Design review of a nanobody against a Pseudomonas HigB family toxin

The target is a type II toxin-antitoxin system HigB family toxin from Pseudomonas: MRLIGREKLTPLQGKGDRAEKWLRGWVAEIISAHWKQPADVNEQFPNSSLKGDGVFHFPVESCGVAIQLMIAFPQGVALITDLISEDKHEH

The starting nanobody, numbered sequentially like the target: EVQLQESGGGLVQAGGSLRLSCAASGSSSILFAVGWYRQAPGKQREVVAVIFLNGNTTYVDSVKGRFTISRDNAKNTVYLQMNSLKPEDTAVYYCNVHPNPDTDVSEWGKGTLVTVSS

Modelled complex:
């Protein structure tokens, strides 16, 4: 996938070695991925959550934060939009 | 260097409509991906809608069916048509432009205030 918006990950820098290592792996896997449909995302990242049409949340290990990604499957583009706090889970 | 100008914000009653514009200027501006974001008082900034170069659009569920993002490539301008406005839509609205798919560079507008009164 073409991953854009990585500048929005800056607040995750300095969150500890575990989070930074996870993030580097996450970026590398997405850049190498060839997702054609929503199911491909969940197959590669079983902990990812579909939150709407083309909108995915990826929990970041040990941070209490998820990365929101908007994916245009026809173009093979994934845009990082927001960091989402996971302090509250809906029942 | 891309310069962004948002416009179209203002005060509107609930159920009303506004149209926001984000005009890009500067050297060699390509609008590869453009997002409208909003930040309400005391809340973190959140994406509302994104439009990609080929016209593909993505919306968060809270605005789907009420807001429409569109682009005019001849004018280097992206629009957000906001219908059926609610007090919860009150925020400063920002555009964010990714001019190049191969870089981690984006530009933010200065924002335009939208106030929806009940």
């Amino acid at each position: 996938m073409r991953l854009i918006g990585r500048e929005k990950l800056t607040p995750l820098q300095g969150k500890g070695d575990r989070a930074e290592k996870w993030l580097r792996g996450w970026v590398a896997e997405i850049i190498s991925a060839h997702w054609k449909q929503p199911a491909d995302v969940n197959e590669q990242f079983p902990n990812s959550s579909l939150k709407g049409d083309g909108v995915f949340h990826f929990p970041v290990e040990s941070c209490g934060v998820a990365i929101q990604l908007m994916i245009a499957f026809p173009q093979g583009v994934a845009l990082i939009t927001d960091l989402i706090s996971e302090d509250k889970h809906e029942h | 260097e891309v310069q962004l100008q948002e416009s179209g914000g203002g005060l509107v009653q609930a159920g009303g409509s506004l149209r926001l514009s984000c005009a890009a200027s500067g050297s060699s501006s390509i609008l590869f991906a453009v997002g409208w974001y909003r930040q309400a008082p005391g809340k973190q900034r959140e994406v509302v809608a994104v439009i990609f170069l080929n016209g593909n659009t993505t919306y968060v569920d809270s605005v789907k069916g009420r807001f429409t993002i569109s682009r005019d490539n001849a004018k280097n301008t992206v629009y957000l048509q906001m219908n059926s406005l609610k007090p919860e839509d009150t925020a400063v609205y920002y555009c964010n432009v990714h001019p190049n798919p191969d870089t981690d560079v984006s530009e933010w507008g200065k924002g335009t205030l939208v106030t929806v009164s009940s």

All structures and outcomes here are computed predictions, and none comes from an experiment.

Round 1. N56T+T58N changes CDR2, where N56 only grazes target A72, P74 and Q75, and T58 rests against target M70. The variant is superior to the start by the score and becomes the baseline. T56 settles against target A72, while N58 keeps the M70 contact and hydrogen-bonds to the backbone of target D53. Either gain could account for the improvement.

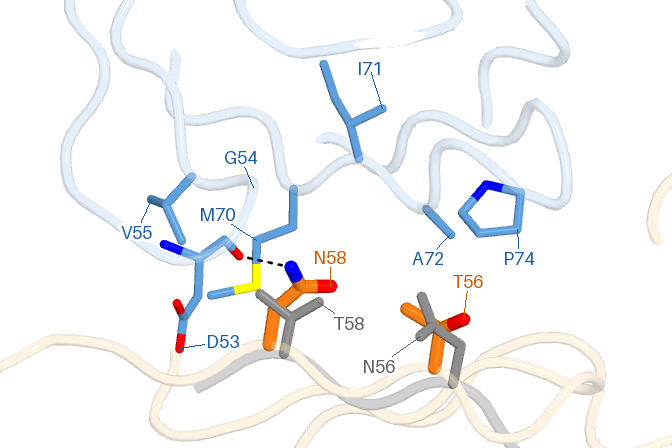
N56T and T58N near target D53, M70 and A72, with old side chains gray, new ones orange and target residues blue. In every panel, a dashed line is a polar contact in that particular model; the description keeps to bonds found in a majority of the models.

Round 2. H98Q+S106Y alters CDR3, where H98 lies against target I4 and L79 and S106 hydrogen-bonds to target E7. The pair is predicted to be strongly deleterious. No reliable binding arrangement emerges, so losing the histidine ring and crowding the serine's position are only possible causes.

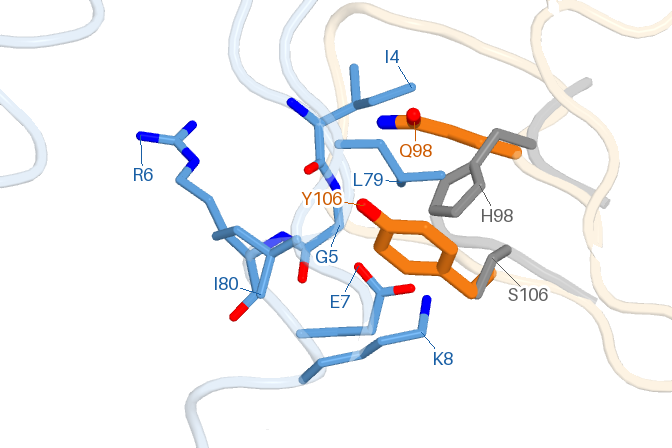
H98Q and S106Y, laid onto the baseline pose, near target I4, E7 and L79.

Round 3. F52L+N54F replaces two CDR2 residues: F52, which covers target A72, V77 and L79, and N54, which meets target Q75. The result is a much poorer predicted binder, and its placement is uncertain. Leucine may cover that hydrophobic patch less well, or phenylalanine may be too bulky at 54.

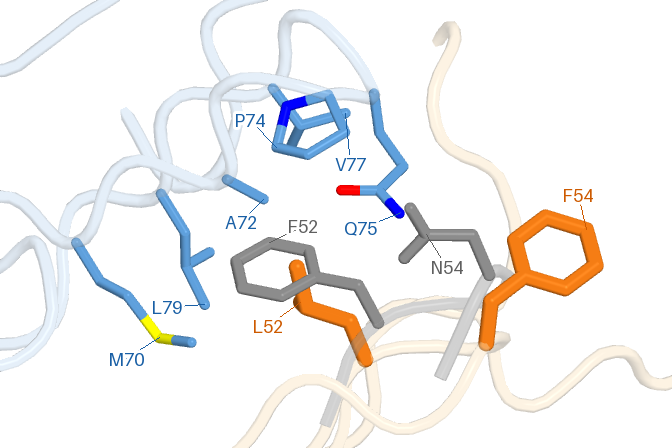
F52L and N54F near target A72, Q75, V77 and L79.

Round 4. H98E+S106H returns to the histidine against target I4 and L79 and the serine bonded to target E7. By the score it is far inferior, again without a dependable pose. Glutamate would put a charge beside hydrophobic residues and near E7, though the larger side chain at 106 could equally be responsible.

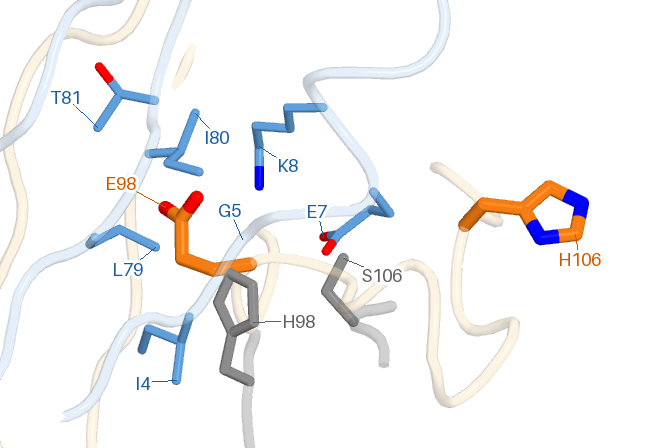
H98E and S106H, laid onto the baseline pose, near target I4, E7 and L79.

Round 5. F32Y+Y59K involves F32 in CDR1, which contacts target I4 and V77, and Y59 in CDR2, which skims target V55 and M70. The pair is predicted to be neutral, and the baseline stays. Y32 keeps the ring's contacts and adds target R2, K59 remains peripheral, and binder N54 gains a backbone hydrogen bond to target Q75. Keeping the aromatic ring probably preserves what matters at 32.

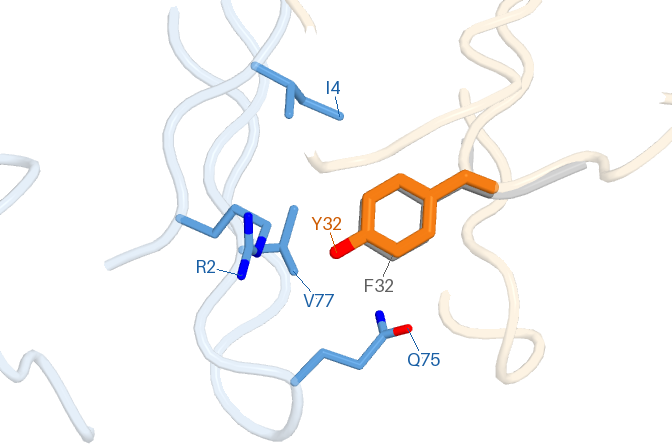
F32Y near target R2, I4 and V77.

Round 6. N54D+T56L changes the binder residues touching target Q75 and A72, respectively. This is a poorer predicted binder. D54 still meets Q75 and L56 reaches both residues, but in CDR3, H98 loses target I4 and D102 loses its salt bridge to target R2. The added charge or bulk may shift the nanobody at the expense of those distant contacts.

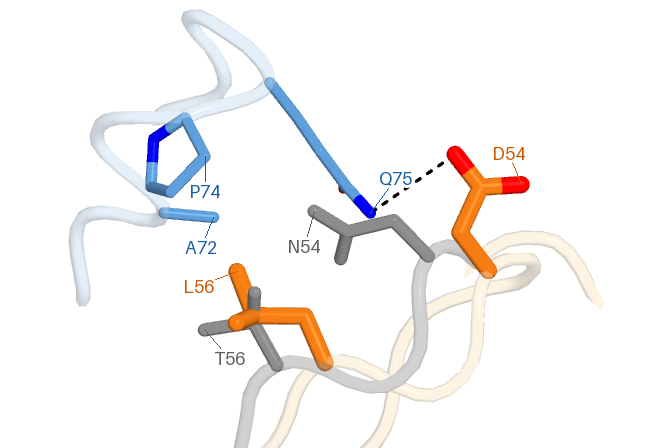
N54D and T56L near target A72, P74 and Q75.

Round 7. F52Y+N58Y modifies the ring over target A72, V77 and L79 and the asparagine that touches target M70 and the D53 backbone. The variant proves far inferior by the score. Y52 no longer reaches L79, Y58 trades the D53 hydrogen bond for contact with A72, and binder T56 moves from A72 to Q75. The salt bridge to target R2 also disappears. A hydroxyl on the hydrophobic patch or a large ring at 58 may unseat CDR2.

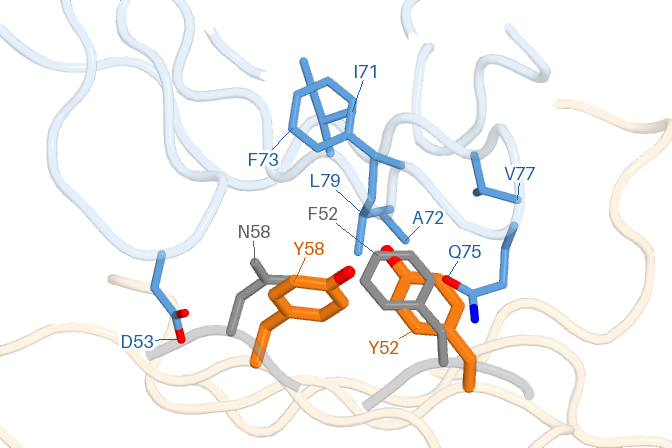
F52Y and N58Y near target D53, A72, V77 and L79.

Round 8. A33V+H98I replaces a CDR1 alanine that brushes target I4 and the histidine against target I4 and L79. The predicted effect is strongly deleterious. V33 and I98 both contact I4, but position 98 loses L79, binder F32 loses target V77, and binder P101 and D102 let go of target R2. Two branched side chains beside I4 may disturb the surrounding loops.

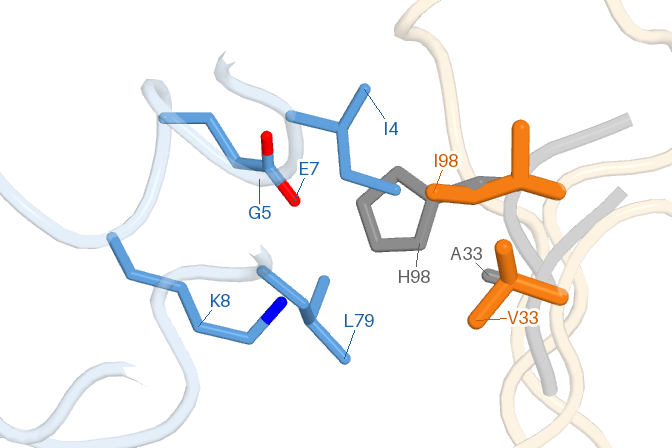
A33V and H98I near target I4 and L79.

Round 9. N54G+N58V removes one asparagine touching target Q75 and another that meets target M70 and the D53 backbone. This better predicted binder becomes the baseline, keeping T56. Binder G54 hardly reaches Q75, V58 nestles against target G54 and M70, and binder F32 gains target R2. Valine suits the nonpolar methionine and glycine may let CDR2 turn more easily, but their contributions are not separated.

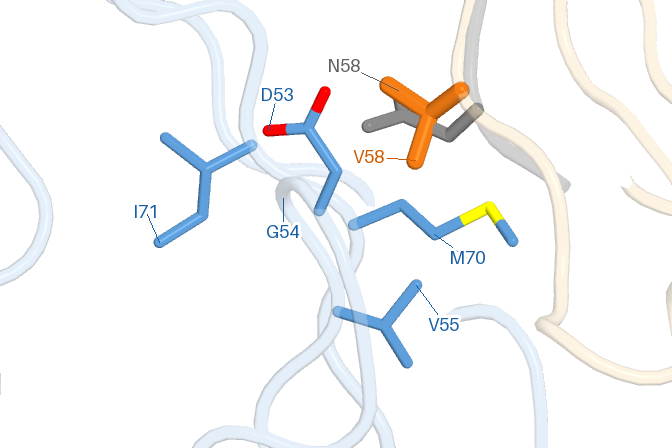
N58V near target D53, G54 and M70.

Round 10. A33F+T56H enlarges the alanine near target I4 and the threonine that now both touches target A72 and hydrogen-bonds to target Q75. The score places it far below the baseline. F33 finds no stable partner, and H56 spreads over target A72, P74 and Q75 without the hydrogen bond. Binder Y37 gains a bond to the target T81 backbone, but F32 loses target V77. One or both rings may be too large.

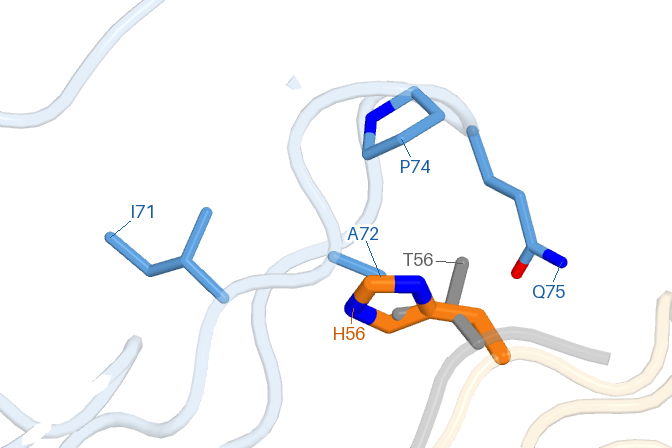
T56H near target A72, P74 and Q75.

Round 11. F32Y+Y59R changes the ring against target R2, I4 and V77 and the tyrosine lightly touching target D53, V55 and M70. The variant is comparable by the score and is not kept. Y32 adds a hydrogen bond to R2, while R59 stays marginal. In the framework, Q44 loses its bond to the target L83 backbone and K64 its salt bridge to D53, so gains and losses may cancel.

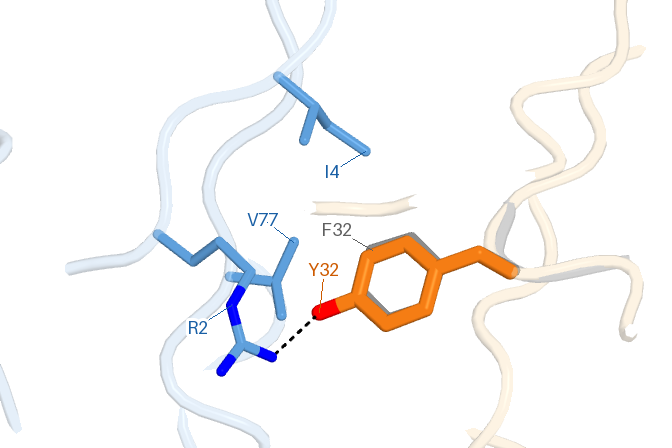
F32Y beside target R2, I4 and V77.

Round 12. V50R+D102E replaces the CDR2 valine against target M70 and L79 and the aspartate paired with target R2. It is predicted to be highly deleterious, and the complex cannot be modelled with confidence. Glutamate preserves the charge at 102, so a long, charged arginine on the hydrophobic patch is the likelier cause.

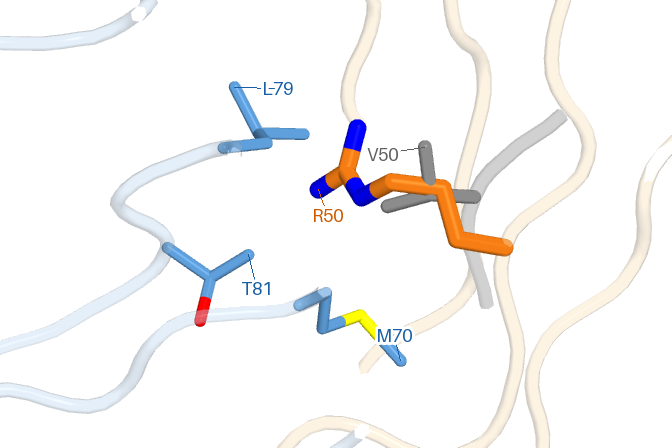
V50R near target M70, L79 and T81.

Round 13. V50I+T56F enlarges that same valine on target M70 and L79, along with the threonine at target A72 and Q75. A much poorer predicted binder results. I50 extends to target T81, F56 contacts A72 and target P74 but gives up the Q75 hydrogen bond, and binder F32 and D102 lose target R2. Extra bulk in CDR2 may again tilt the other loops away.

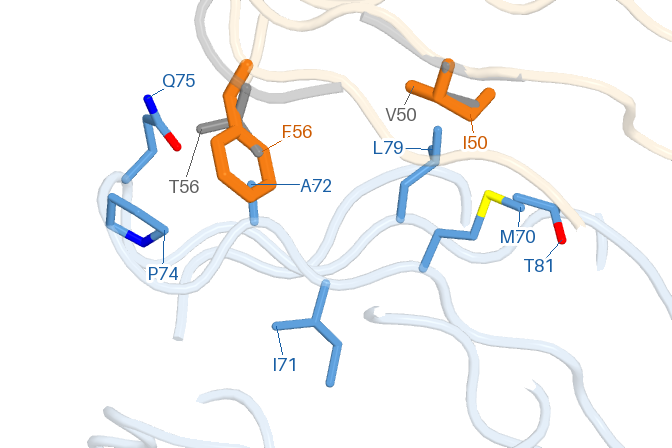
V50I and T56F near target M70, A72, P74 and L79.

Round 14. I30P+H98I combines a CDR1 position with no lasting target contact and the histidine, which in this baseline touches target I4 and G5 and hydrogen-bonds to target E7. The variant is inferior by the score. P30 stays off the target, I98 retains only I4, and binder F32 and D102 lose target R2. Isoleucine cannot reproduce the histidine's polar contact, although proline could also reshape CDR1.

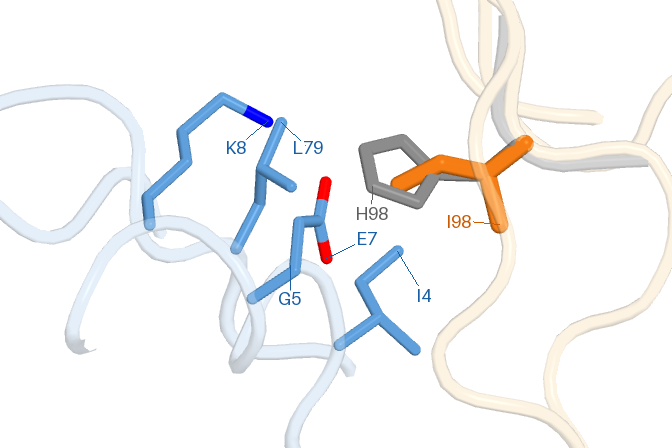
H98I near target I4, G5 and E7.

Round 15. V58E+Y59P replaces the valine against target G54 and M70 and its neighbor, which skims target D53, V55 and M70. The combination is predicted to be strongly deleterious. E58 only grazes D53, P59 has no steady partner, and binder D61 comes near D53 as well. Binder H98 gains a bond to target K8, but Y37, V47 and T56 lose their side-chain contacts with target K8, D82 and A72, respectively. Repulsion from D53 and distortion of the strand by proline are both plausible.

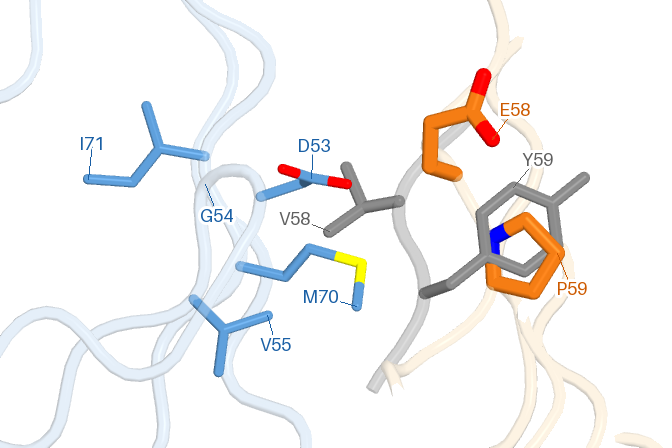
V58E and Y59P near target D53, G54 and M70.

Round 16. A33V+V58N changes the alanine at the edge of target I4 and the valine on target G54 and M70. The predicted effect is neutral, so the baseline stands. V33 contacts I4, and N58 keeps M70 while restoring the bond to the target D53 backbone. Binder F52 and D104 gain target M70 and I4, respectively, while N96 loses its bond to target K8 and H98 loses target G5 and E7. Valine at 33 thus appears tolerable, which points toward H98I as the main liability in round 8.

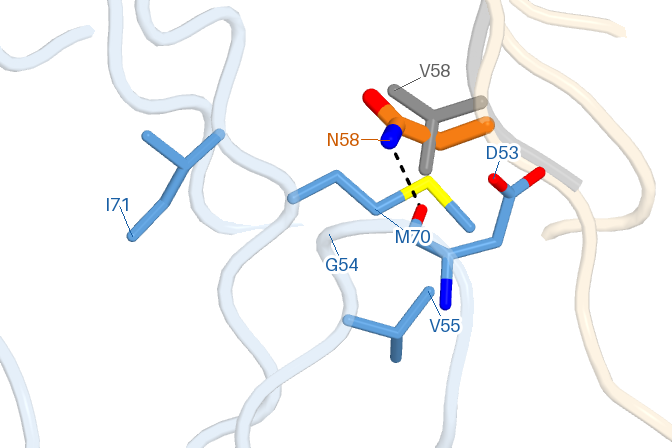
V58N near target D53, G54 and M70.

The best design comes from round 9 and carries N54G+N56T+T58V relative to the start. It is far superior to the start by the score, and its interface is predicted with confidence: EVQLQESGGGLVQAGGSLRLSCAASGSSSILFAVGWYRQAPGKQREVVAVIFLGGTTVYVDSVKGRFTISRDNAKNTVYLQMNSLKPEDTAVYYCNVHPNPDTDVSEWGKGTLVTVSS

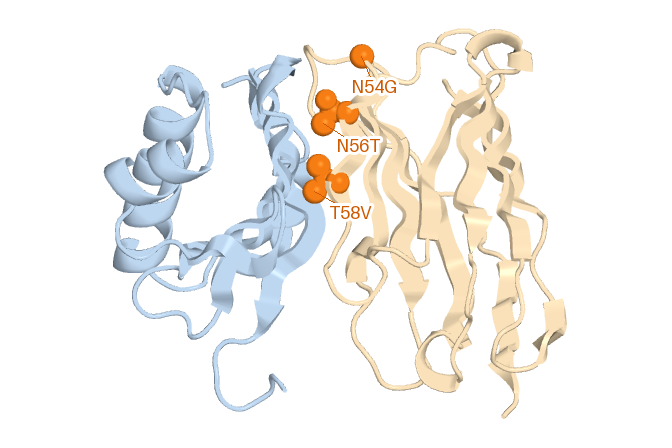
The whole final complex, with the target pale blue, the binder pale orange and side chains that differ from the start as orange spheres.

The predictions favor close hydrophobic coverage of target M70, A72, V77 and L79 by binder V50 and F52, with phenylalanine or tyrosine at 32 over target R2, I4 and V77. The rest of the CDR2 contact surface does best with compact residues: glycine at 54, threonine at 56 for target A72 and Q75, and valine or asparagine at 58 for target M70.

In CDR3, they favor keeping H98 beside target I4 and E7, S106 bonded to E7, and aspartates at 102 and 104 paired with target R2 and R6. The best design also retains framework contacts, untested here, from Y37, N96 and W108 to target K8, Q44 and V47 to target residues 81–83, and K64 to target D53.

The predictions disfavor larger residues at 50 and 56, replacing F52 or H98, a ring at 33, and tyrosine or glutamate at 58, although each was tried only alongside another replacement. Added local contacts repeatedly accompany a poorer prediction when the salt bridge to target R2 is lost.